# An antibody Fv against a DUF6265 protein from Hyphomonas

The surface covered by this antibody was a stretch of β-strands and their adjoining loops on a DUF6265 domain-containing protein from Hyphomonas sp. Small and hydrophobic side chains lay along the strands, with acidic residues around the margins.

Target sequence: MARLAAGLAALAAACSTTPEAAPAHPLGWLSGCWESEAGDYREIWSAPDHGYLFGYALALKEGAPVFFEQMRIDSGEMFVLSAYPAGKGPFPFPEYSVTGTSVVFANPDHDYPQMIAYAREGDRMSAAISLADGSKEQNFALRRCAG

Starting Fv: VH: QVQLQQSGAELVKPGASVKLSCKASGYFSEFTRFYWVKQRPGQGLEWIGEIFLVFGTTNFNEKFKSKATLTVDKSSSTAYMQLSSLTSEDSAVYYCTRIFASDYWGQGTLVTVSA VL: DIQMTQSPASLSVSVGETVTITCRASENIYNRLAWYQQKQGKSPQLLVYAASRLADGVPSRFSGSGSGTQYSLKINSLQSEDFGSYYCQHSYGDISTFGGGTKLEIK

In silico complex, binder last:
Amino acid sequence: MARLAAGLAALAAACSTTPEAAPAHPLGWLSGCWESEAGDYREIWSAPDHGYLFGYALALKEGAPVFFEQMRIDSGEMFVLSAYPAGKGPFPFPEYSVTGTSVVFANPDHDYPQMIAYAREGDRMSAAISLADGSKEQNFALRRCAG
Amino acid sequence: QVQLQQSGAELVKPGASVKLSCKASGYFSEFTRFYWVKQRPGQGLEWIGEIFLVFGTTNFNEKFKSKATLTVDKSSSTAYMQLSSLTSEDSAVYYCTRIFASDYWGQGTLVTVSA
Amino acid sequence: DIQMTQSPASLSVSVGETVTITCRASENIYNRLAWYQQKQGKSPQLLVYAASRLADGVPSRFSGSGSGTQYSLKINSLQSEDFGSYYCQHSYGDISTFGGGTKLEIK
């Protein structure tokens, strides 16, 4: 009886002594499922995995897919977003800036877009694409996917 | 090409407030960040704070939290910084900076606080 | 807040010399470091961003390097137009800070 009680206490103590977790990935806030209010655009990002984030976007019209894109973020010295619109690519967009809740990727040598940006506030995500000077901007107001 | 035009020099008395402006020409992305930098005569650069338009959020160096207020008028593409309760320590050149896919600095605004 | 310690505070050198200016961050800033040049009476001008990338129009005699907490700006074969003040700035996280500056003077 006493040996069994001591064994249970030792197991509970062992479970409470986990090592300190590694620092969170600076873009971990991007992960999850994000959708437009109208439900016609969805963008999904994996949790960071060994320095990679994988994602895809899907645009719908009347419930049918009309466009898809795959993406990967690499975490070298700087982040680089590689875009694969409709499976073509990669089109690389090196990080221009990053904060605790936002990131801007830019490639001024690309035709369009030249900028890809994300920013998060709580359960809201804002995304945009544009030319490097900010013209021809398209904005995407996103929220966590339902259910 | 984006250019930043800052408002003219200010001569103000201690205890007053001043509102500095920074007008951006060209296109005005919602992902634009404006931040402000202080430079006292013969001294280095101090980051004051920033405003990020997409959520209207601001971040400040703690030293300036009660000194500076940042706003943006999107319709005129103009960022503003108000400095309150001015003292001689606030006499400086103030720069605005715009960050997006490229980086631009305004020409600076001299503020002189004199009794 | 991340503190930036920049050295030297001033440097007296001749045209044609090579100089190195350093910045140390109080914690890892993951290469989110910029270098600026400021001529007297003028706005700062971006030289290097992302620790090692030259801004458009910056001569190749400027180079940035470093990682982690240690970063450097190198100017090879100094030209007369290179005299002035130099600043590093980190942009990691929500708060940014500048180094104390380096005044580069003609000898």
């Amino acid at each position: 009886m006493a040996r069994l009680a001591a064994g249970l206490a030792a197991l509970a103590a062992a479970c409470s002594t986990t090592p300190e977790a590694a620092p969170a990935h600076p873009l971990g806030w991007l992960s999850g499922c994000w959708e437009s209010e109208a439900g016609d655009y969805r963008e999904i990002w994996s949790a960071p995995d060994h320095g990679y984030l994988f994602g895809y976007a899907l645009a719908l019209k009347e419930g049918a897919p009309v466009f898809f894109e795959q993406m990967r973020i690499d975490s070298g010295e700087m982040f680089v977003l590689s875009a694969y619109p409709a499976g073509k690519g990669p089109f690389p967009f090196p990080e221009y800036s990053v904060t605790g809740t936002s990131v801007v990727f830019a490639n001024p040598d690309h035709d369009y877009p030249q900028m890809i940006a994300y920013a998060r506030e709580g359960d809201r995500m804002s995304a945009a694409i544009s030319l490097a000077d900010g013209s021809k901007e398209q904005n995407f107001a996103l929220r966590r996917c339902a259910g | 090409q984006v250019q930043l035009q800052q408002s003219g020099a200010e001569l103000v008395k201690p205890g007053a407030s001043v509102k500095l402006s920074c007008k951006a020409s060209g296109y005005f992305s919602e992902f634009t960040r404006f931040y402000w930098v202080k430079q006292r005569p013969g001294q280095g650069l101090e980051w004051i704070g920033e405003i990020f338009l997409v959520f209207g959020t601001t971040n400040f160096n703690e030293k300036f939290k009660s000194k500076a207020t940042l706003t943006v008028d999107k319709s005129s593409s103009t960022a503003y910084m108000q400095l309150s309760s001015l003292t001689s320590e606030d006499s400086a050149v103030y720069y605005c900076t715009r960050i997006f896919a490229s980086d631009y600095w305004g020409q600076g605004t001299l503020v002189t606080v004199s009794a | 807040d991340i503190q930036m310690t920049q050295s030297p505070a001033s440097l007296s050198v001749s045209v044609g010399e090579t100089v190195t200016i350093t910045c140390r961050a109080s914690e890892n800033i993951y290469n989110r470091l910029a270098w600026y040049q400021q001529k007297q009476g003028k706005s700062p001008q971006l030289l290097v961003y992302a620790a090692s990338r030259l801004a458009d129009g910056v001569p190749s005699r400027f180079s940035g390097s470093g990682s982690g907490t240690q970063y450097s700006l190198k100017i090879n074969s100094l030209q007369s137009e290179d005299f002035g003040s130099y600043y590093c700035q980190h942009s990691y996280g929500d708060i940014s800070t500048f180094g104390g500056g380096t005044k580069l003077e003609i000898k």

All structures and outcomes here were computed, and none was measured at the bench. Antibody residues carry VH or VL and are numbered sequentially along each chain; residues without a chain label belong to the target.

At the start, VH CDR-H1 and CDR-H2 covered the strands around Ala119 and Ser126, while CDR-H3 lay against Met115. VL faced Met78 and the stretch from Glu95 to Gly100.

## Step 1. VH Arg98Pro and VL Tyr30Phe

With VH Arg98Pro and VL Tyr30Phe, computed binding fell sharply, and the complex could not be placed reliably. VH Arg98 had only grazed Asp133, as VL Tyr30 had Glu77 and Met78. Such light contacts hardly explained the loss. Proline may have distorted the base of CDR-H3, though its effect was not separated from that of the missing hydroxyl.

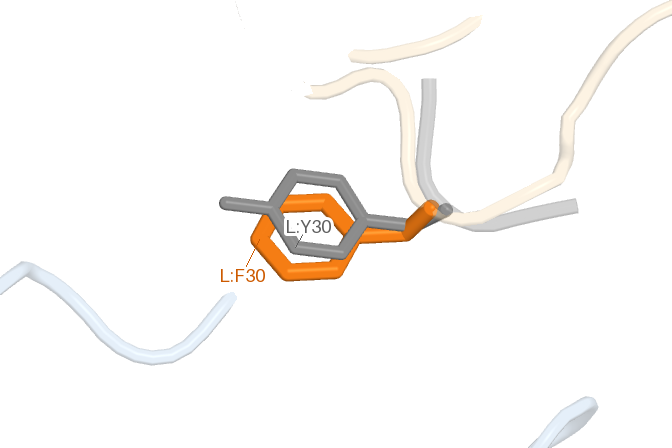
VL Tyr30Phe, with the old side chain gray and the new one orange; target residues, blue in the close-ups, are too distant to appear here. Throughout, dashed lines are the polar contacts of just the one model drawn; only those that persist from model to model count as bonds in the text.

## Step 2. VH Phe31His

VH Phe31His raised computed binding and became the running best. The phenylalanine had rested on Ala117, Tyr118, Ala119 and Ser126 through Ala128. Histidine gave up Ala127 and Ala128 but hydrogen-bonded to both the backbone and side chain of Ser126, while VH Phe55 gained contact with Arg124. A ring with polar nitrogens seemed to suit this patch, covering the alanines while also pairing with the serine.

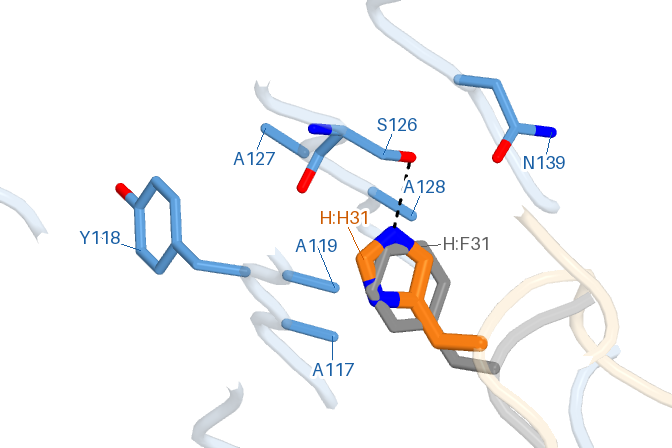
VH Phe31His beside Ala117 to Ala119 and Ser126 to Ala128.

## Step 3. VL Tyr49His and VL Ser91Asp

Combining VL Tyr49His with VL Ser91Asp sent computed binding far down and left no dependable model of the complex. The framework residue VL Tyr49 had leaned against Tyr96, and VL Ser91 had brushed Val98. Either a smaller ring at the first site or a charge beside the hydrophobic valine could have been responsible.

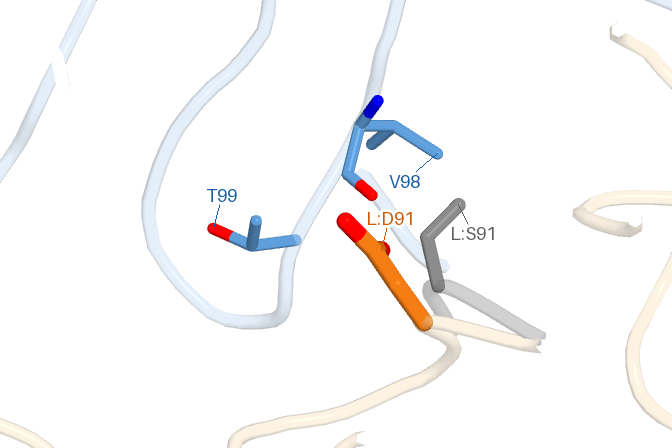
VL Ser91Asp near Val98 and Thr99, overlaid on the earlier design's pose.

## Step 4. VH Glu30Tyr and VH Val54Ala

The pair VH Glu30Tyr and VH Val54Ala brought a large drop in computed binding, with the docking now uncertain. VH Glu30 had bonded to Glu137 through its backbone, which tyrosine could in principle also do, and VH Val54 had sat at the fringe of Ala119 and Ser126. These contacts offered no clear explanation.

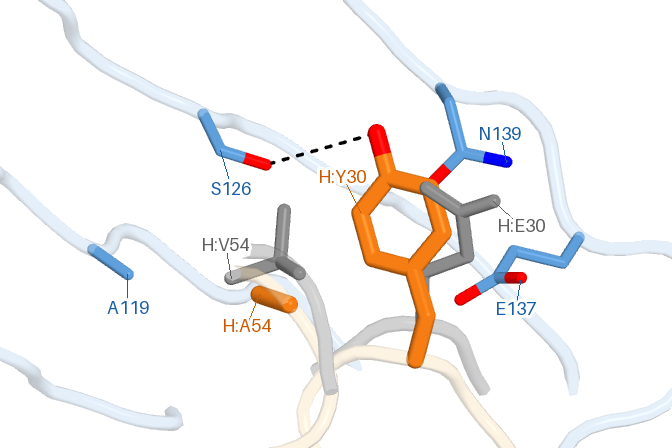
VH Glu30Tyr and VH Val54Ala with Ala119, Ser126, Glu137 and Asn139.

## Step 5. VH Tyr27Asn and VL Gly93Asp

After VH Tyr27Asn and VL Gly93Asp, computed binding was much lower and no trustworthy arrangement emerged. VH Tyr27 had covered Asp133 and Ser135, a loop surface that the shorter asparagine would probably cover less well. VL Gly93 had just reached Thr99, so the added charge there was also a possible cause.

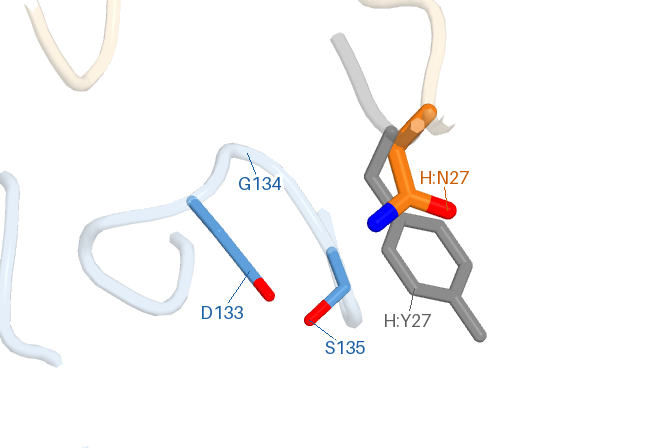
VH Tyr27Asn beside Asp133, Gly134 and Ser135.

## Step 6. VL Arg32Asn and VL Ala50Phe

Computed binding dropped steeply with VL Arg32Asn and VL Ala50Phe, and the Fv had no settled position. VL Arg32 had formed a salt bridge with Glu95, which neutral asparagine could not reproduce. VL Ala50 already sat against Met78, perhaps leaving too little room for a phenyl ring.

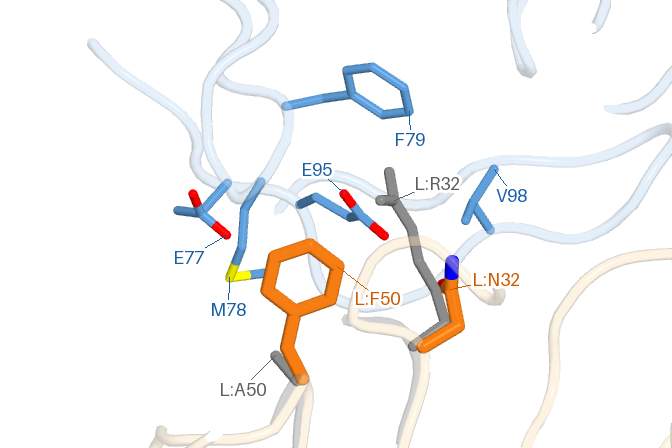
VL Arg32Asn and VL Ala50Phe near Glu77, Met78, Phe79, Glu95 and Val98, overlaid on the earlier design's pose.

## Step 7. VH Ser102Arg and VL Gly93Val

VH Ser102Arg with VL Gly93Val left computed binding essentially level, and neither was kept. Where VH Ser102 had skimmed Tyr96, the arginine made a backbone hydrogen bond to it. VL Val93 remained marginal, reaching Gly100 as well as Thr99. Elsewhere, VH Arg33 gained hydrogen bonds to Thr99 and the target's Ser102, so extra bonds did not guarantee a better prediction.

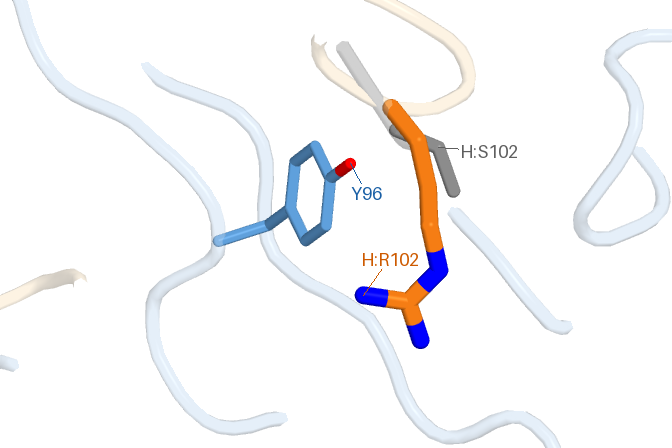
VH Ser102Arg next to Tyr96.

## Step 8. VH Tyr27His and VH Phe55Asp

Introducing VH Tyr27His and VH Phe55Asp lowered computed binding greatly, leaving the binding mode unresolved. VH Phe55 had spread across Ala119, Arg120, Glu121, Arg124 and Ser126. Despite the nearby arginines, aspartate would offer little of that coverage and might repel Glu121. Shrinking the VH Tyr27 ring over Asp133 and Ser135 may have contributed.

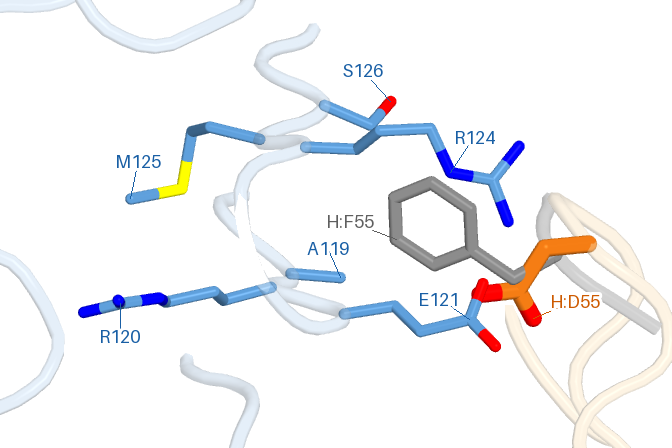
VH Phe55Asp near Ala119 to Glu121 and Arg124 to Ser126, overlaid on the earlier design's pose.

## Step 9. VH His31Asp

On its own, VH His31Asp drove computed binding far down, and the model lost any reliable placement. Histidine had combined contact along Ala117 to Ala119 with hydrogen bonds to Ser126. Aspartate can accept hydrogen bonds, but it has no ring and is costly to bury, so polarity alone was apparently not enough.

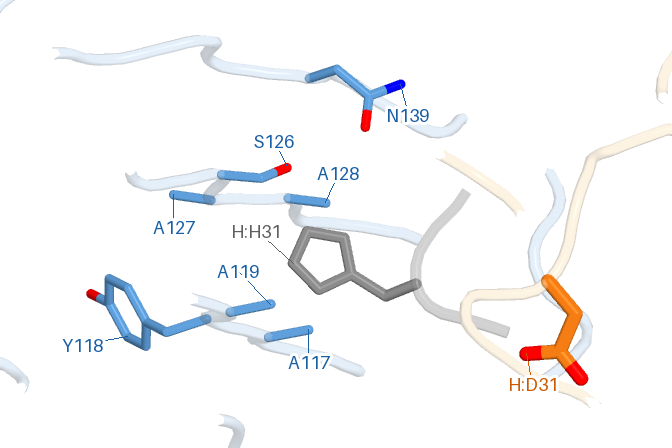
VH His31Asp near Ala117 to Ala119 and Ser126 to Ala128, overlaid on the earlier design's pose.

## Step 10. VH Ser29Asn and VH Arg33Tyr

A large fall in computed binding followed VH Ser29Asn and VH Arg33Tyr. VH Asn29 preserved the serine's hydrogen bond to Glu137 and added contact with Gly134, while VH His31 gained a backbone bond to Glu137. VH Tyr33 met the target's Ser102, whereas the arginine had lain on Thr99. Meanwhile VH Phe55 lost Ala119 and VH Ala101 lost Met115, suggesting that a shift in the loops cost more nonpolar contact than the new interactions repaid.

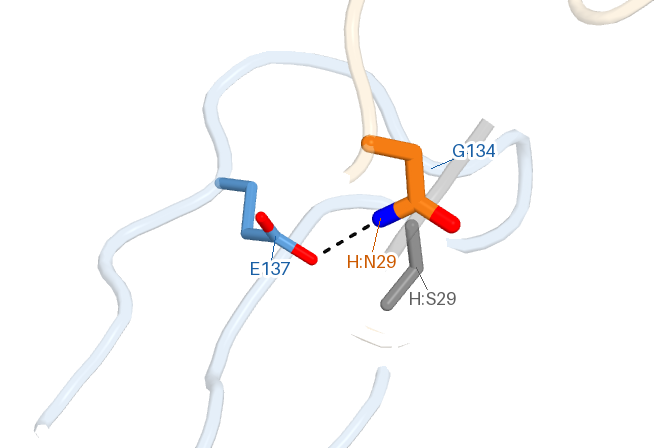
VH Ser29Asn beside Gly134 and Glu137.

## Step 11. VH Tyr27Lys and VH Arg33Gln

VH Tyr27Lys together with VH Arg33Gln cut computed binding severely. VH Lys27 found no lasting partner, even though the tyrosine had lain against acidic Asp133. VH Gln33 traded the arginine's firm contact with Thr99 for glancing ones with Thr99 and Ser102. VH Ala101 picked up Asp133, but this apparently could not offset the loosening of CDR-H1.

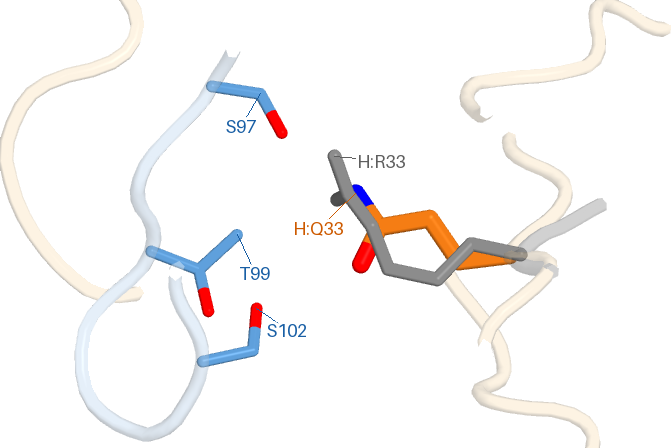
VH Arg33Gln near the target's Ser97, Thr99 and Ser102.

## Step 12. VL Asn31Lys and VL Gly93Tyr

Computed binding went up with VL Asn31Lys and VL Gly93Tyr, and both entered the running best. The lysine replaced a hydrogen bond to Glu77 with a salt bridge and also lay along Met78. The tyrosine reached Pro26, Val98 and Thr99, where glycine had only brushed Thr99. Charge pairing and wider coverage were both plausible gains, though their shares were unknown.

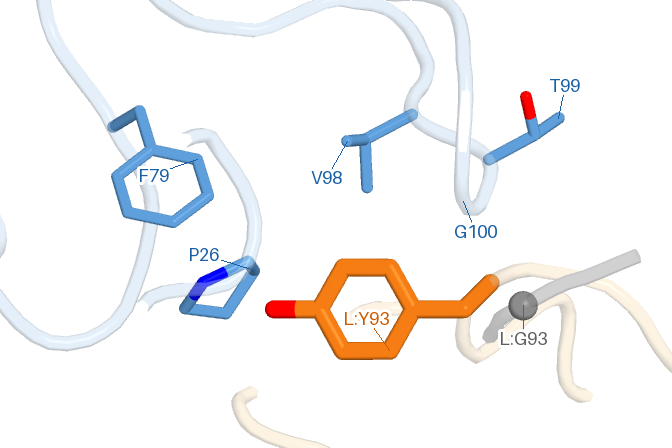
VL Gly93Tyr among Pro26, Phe79, Val98, Thr99 and Gly100.

## Step 13. VH Phe55Ile and VL Arg32Ser

With VH Phe55Ile and VL Arg32Ser, computed binding went down heavily and the partners had no convincing fit. Isoleucine kept the hydrophobic character but lacked the flat face that had spanned Ala119 to Glu121, Arg124 and Ser126. VL Arg32 had by now bonded to the Glu77 backbone and lain against Met78, besides pairing with Glu95. Serine was probably too short to take over these roles.

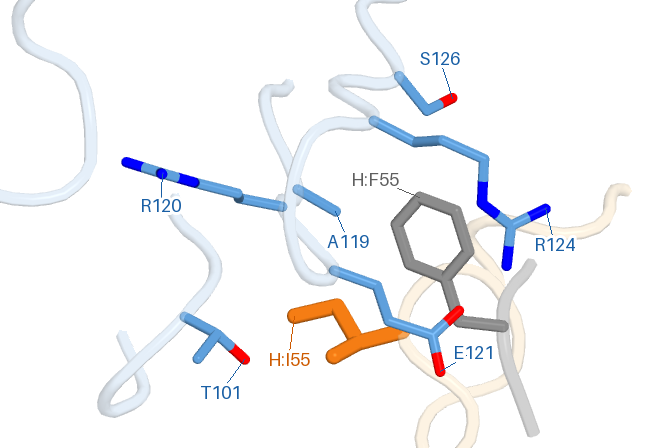
VH Phe55Ile near Ala119 to Glu121, Arg124 and Ser126, overlaid on the earlier design's pose.

## Step 14. VH Phe52Leu and VL Arg53Lys

The changes VH Phe52Leu and VL Arg53Lys increased computed binding and were carried forward. The leucine touched the target's Ser102 and Ala119 more lightly than phenylalanine had, and VL Lys53, like the arginine, only skirted Pro94. The new contacts lay elsewhere, between VH Val54 and Ser126 and between VL Arg32 and Val98. Reduced bulk may have let these neighbors settle closer.

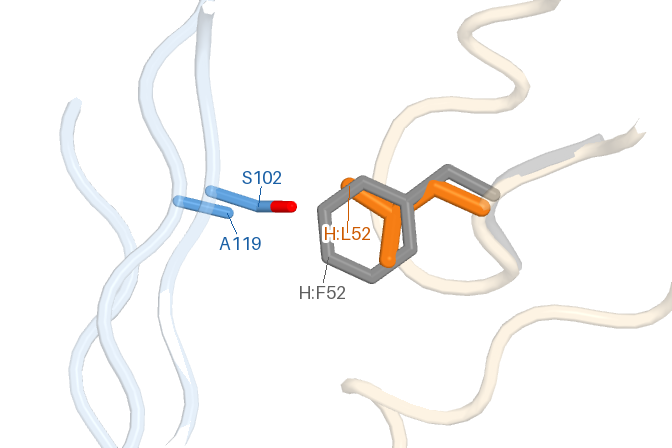
VH Phe52Leu beside the target's Ser102 and Ala119.

## Step 15. VH Phe100Tyr

VH Phe100Tyr made no real difference to computed binding, so the running best kept phenylalanine. Both rings rested on Val104 and Met115, and tyrosine added contact with Gly134 and a hydrogen bond to Ser130. That bond may only have repaid the cost of taking the hydroxyl out of water.

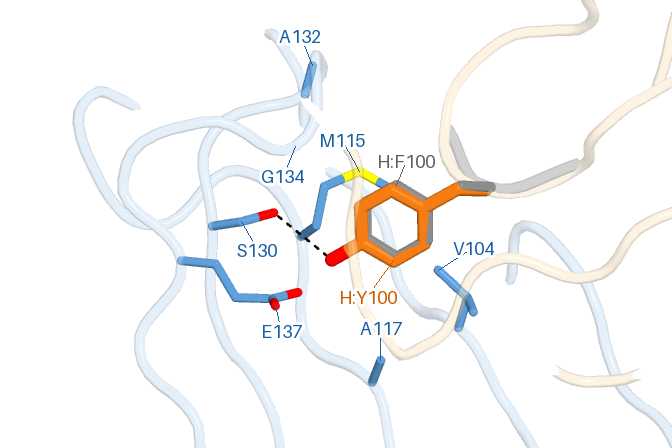
VH Phe100Tyr with Val104, Met115, Ser130 and Gly134.

## Step 16. VH His31Phe

Restoring the original residue with VH His31Phe reduced computed binding, and histidine stayed. The phenyl ring regained Ala127 and Ala128 but lost the hydrogen bond to Ser126. VH Ala101 gained a backbone bond to Tyr96, while VH Val54 slipped off Ser126 and VL Lys31 off Met78. As in step 2, the polar ring appeared to suit the site better than broader nonpolar contact did.

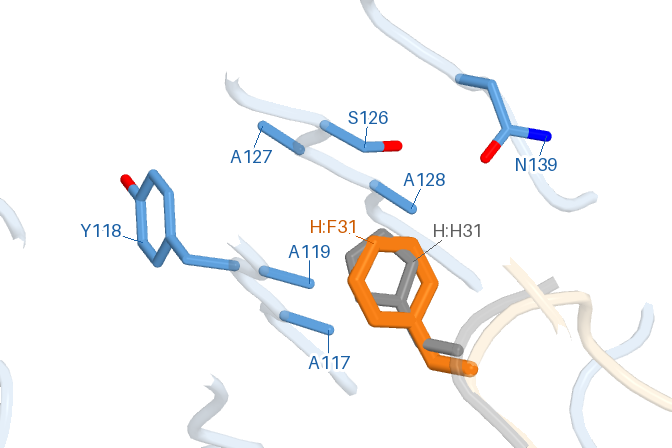
VH His31Phe beside Ala117 to Ala119 and Ser126 to Ala128.

## The final design and what the target favored

The overall best came from step 14 and carried VH Phe31His, VH Phe52Leu, VL Asn31Lys, VL Arg53Lys and VL Gly93Tyr. Its computed binding was far above that of the start, and its interface was modelled with confidence.

Final Fv: VH: QVQLQQSGAELVKPGASVKLSCKASGYFSEHTRFYWVKQRPGQGLEWIGEILLVFGTTNFNEKFKSKATLTVDKSSSTAYMQLSSLTSEDSAVYYCTRIFASDYWGQGTLVTVSA VL: DIQMTQSPASLSVSVGETVTITCRASENIYKRLAWYQQKQGKSPQLLVYAASKLADGVPSRFSGSGSGTQYSLKINSLQSEDFGSYYCQHSYYDISTFGGGTKLEIK

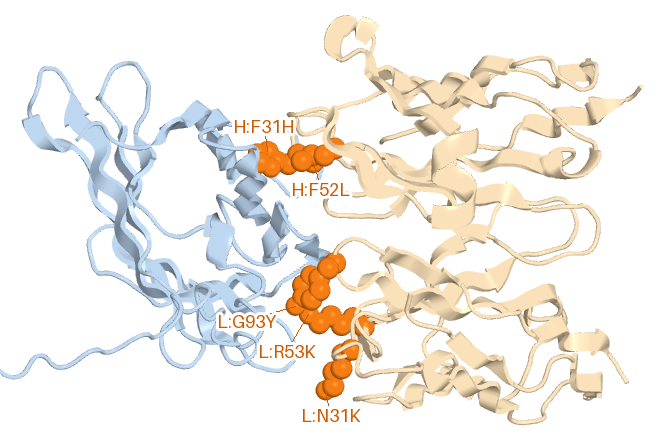
The final complex, with the target pale blue, the Fv pale orange and side chains that differ from the start as orange spheres.

The predictions most clearly favored a hydrogen-bonding ring at VH 31, against Ala117 to Ala119 and Ser126: histidine did better than phenylalanine and far better than aspartate. At VH 100, either phenylalanine or tyrosine served over Val104 and Met115.

The remaining preferences rested on paired changes and were less certain. The models favored aromatic coverage from VH Phe55, VH Tyr27, VL Tyr49 and VL Tyr93, and long cationic side chains at VL 31 and VL 32 facing Glu77 and Glu95. They also favored keeping VH Arg33 by Ser97 and Thr99, a small VL Ala50 against Met78 and the CDR-H1 hydrogen bonds to Glu137, with leucine sufficient at VH 52.

They argued against stripping the rings from VH 27 and VH 55, shortening VL Arg32 or VH Arg33, and placing aspartate against the largely nonpolar strand surface. They also gave little reason to add a hydrogen bond for its own sake, particularly at the expense of neighboring contacts.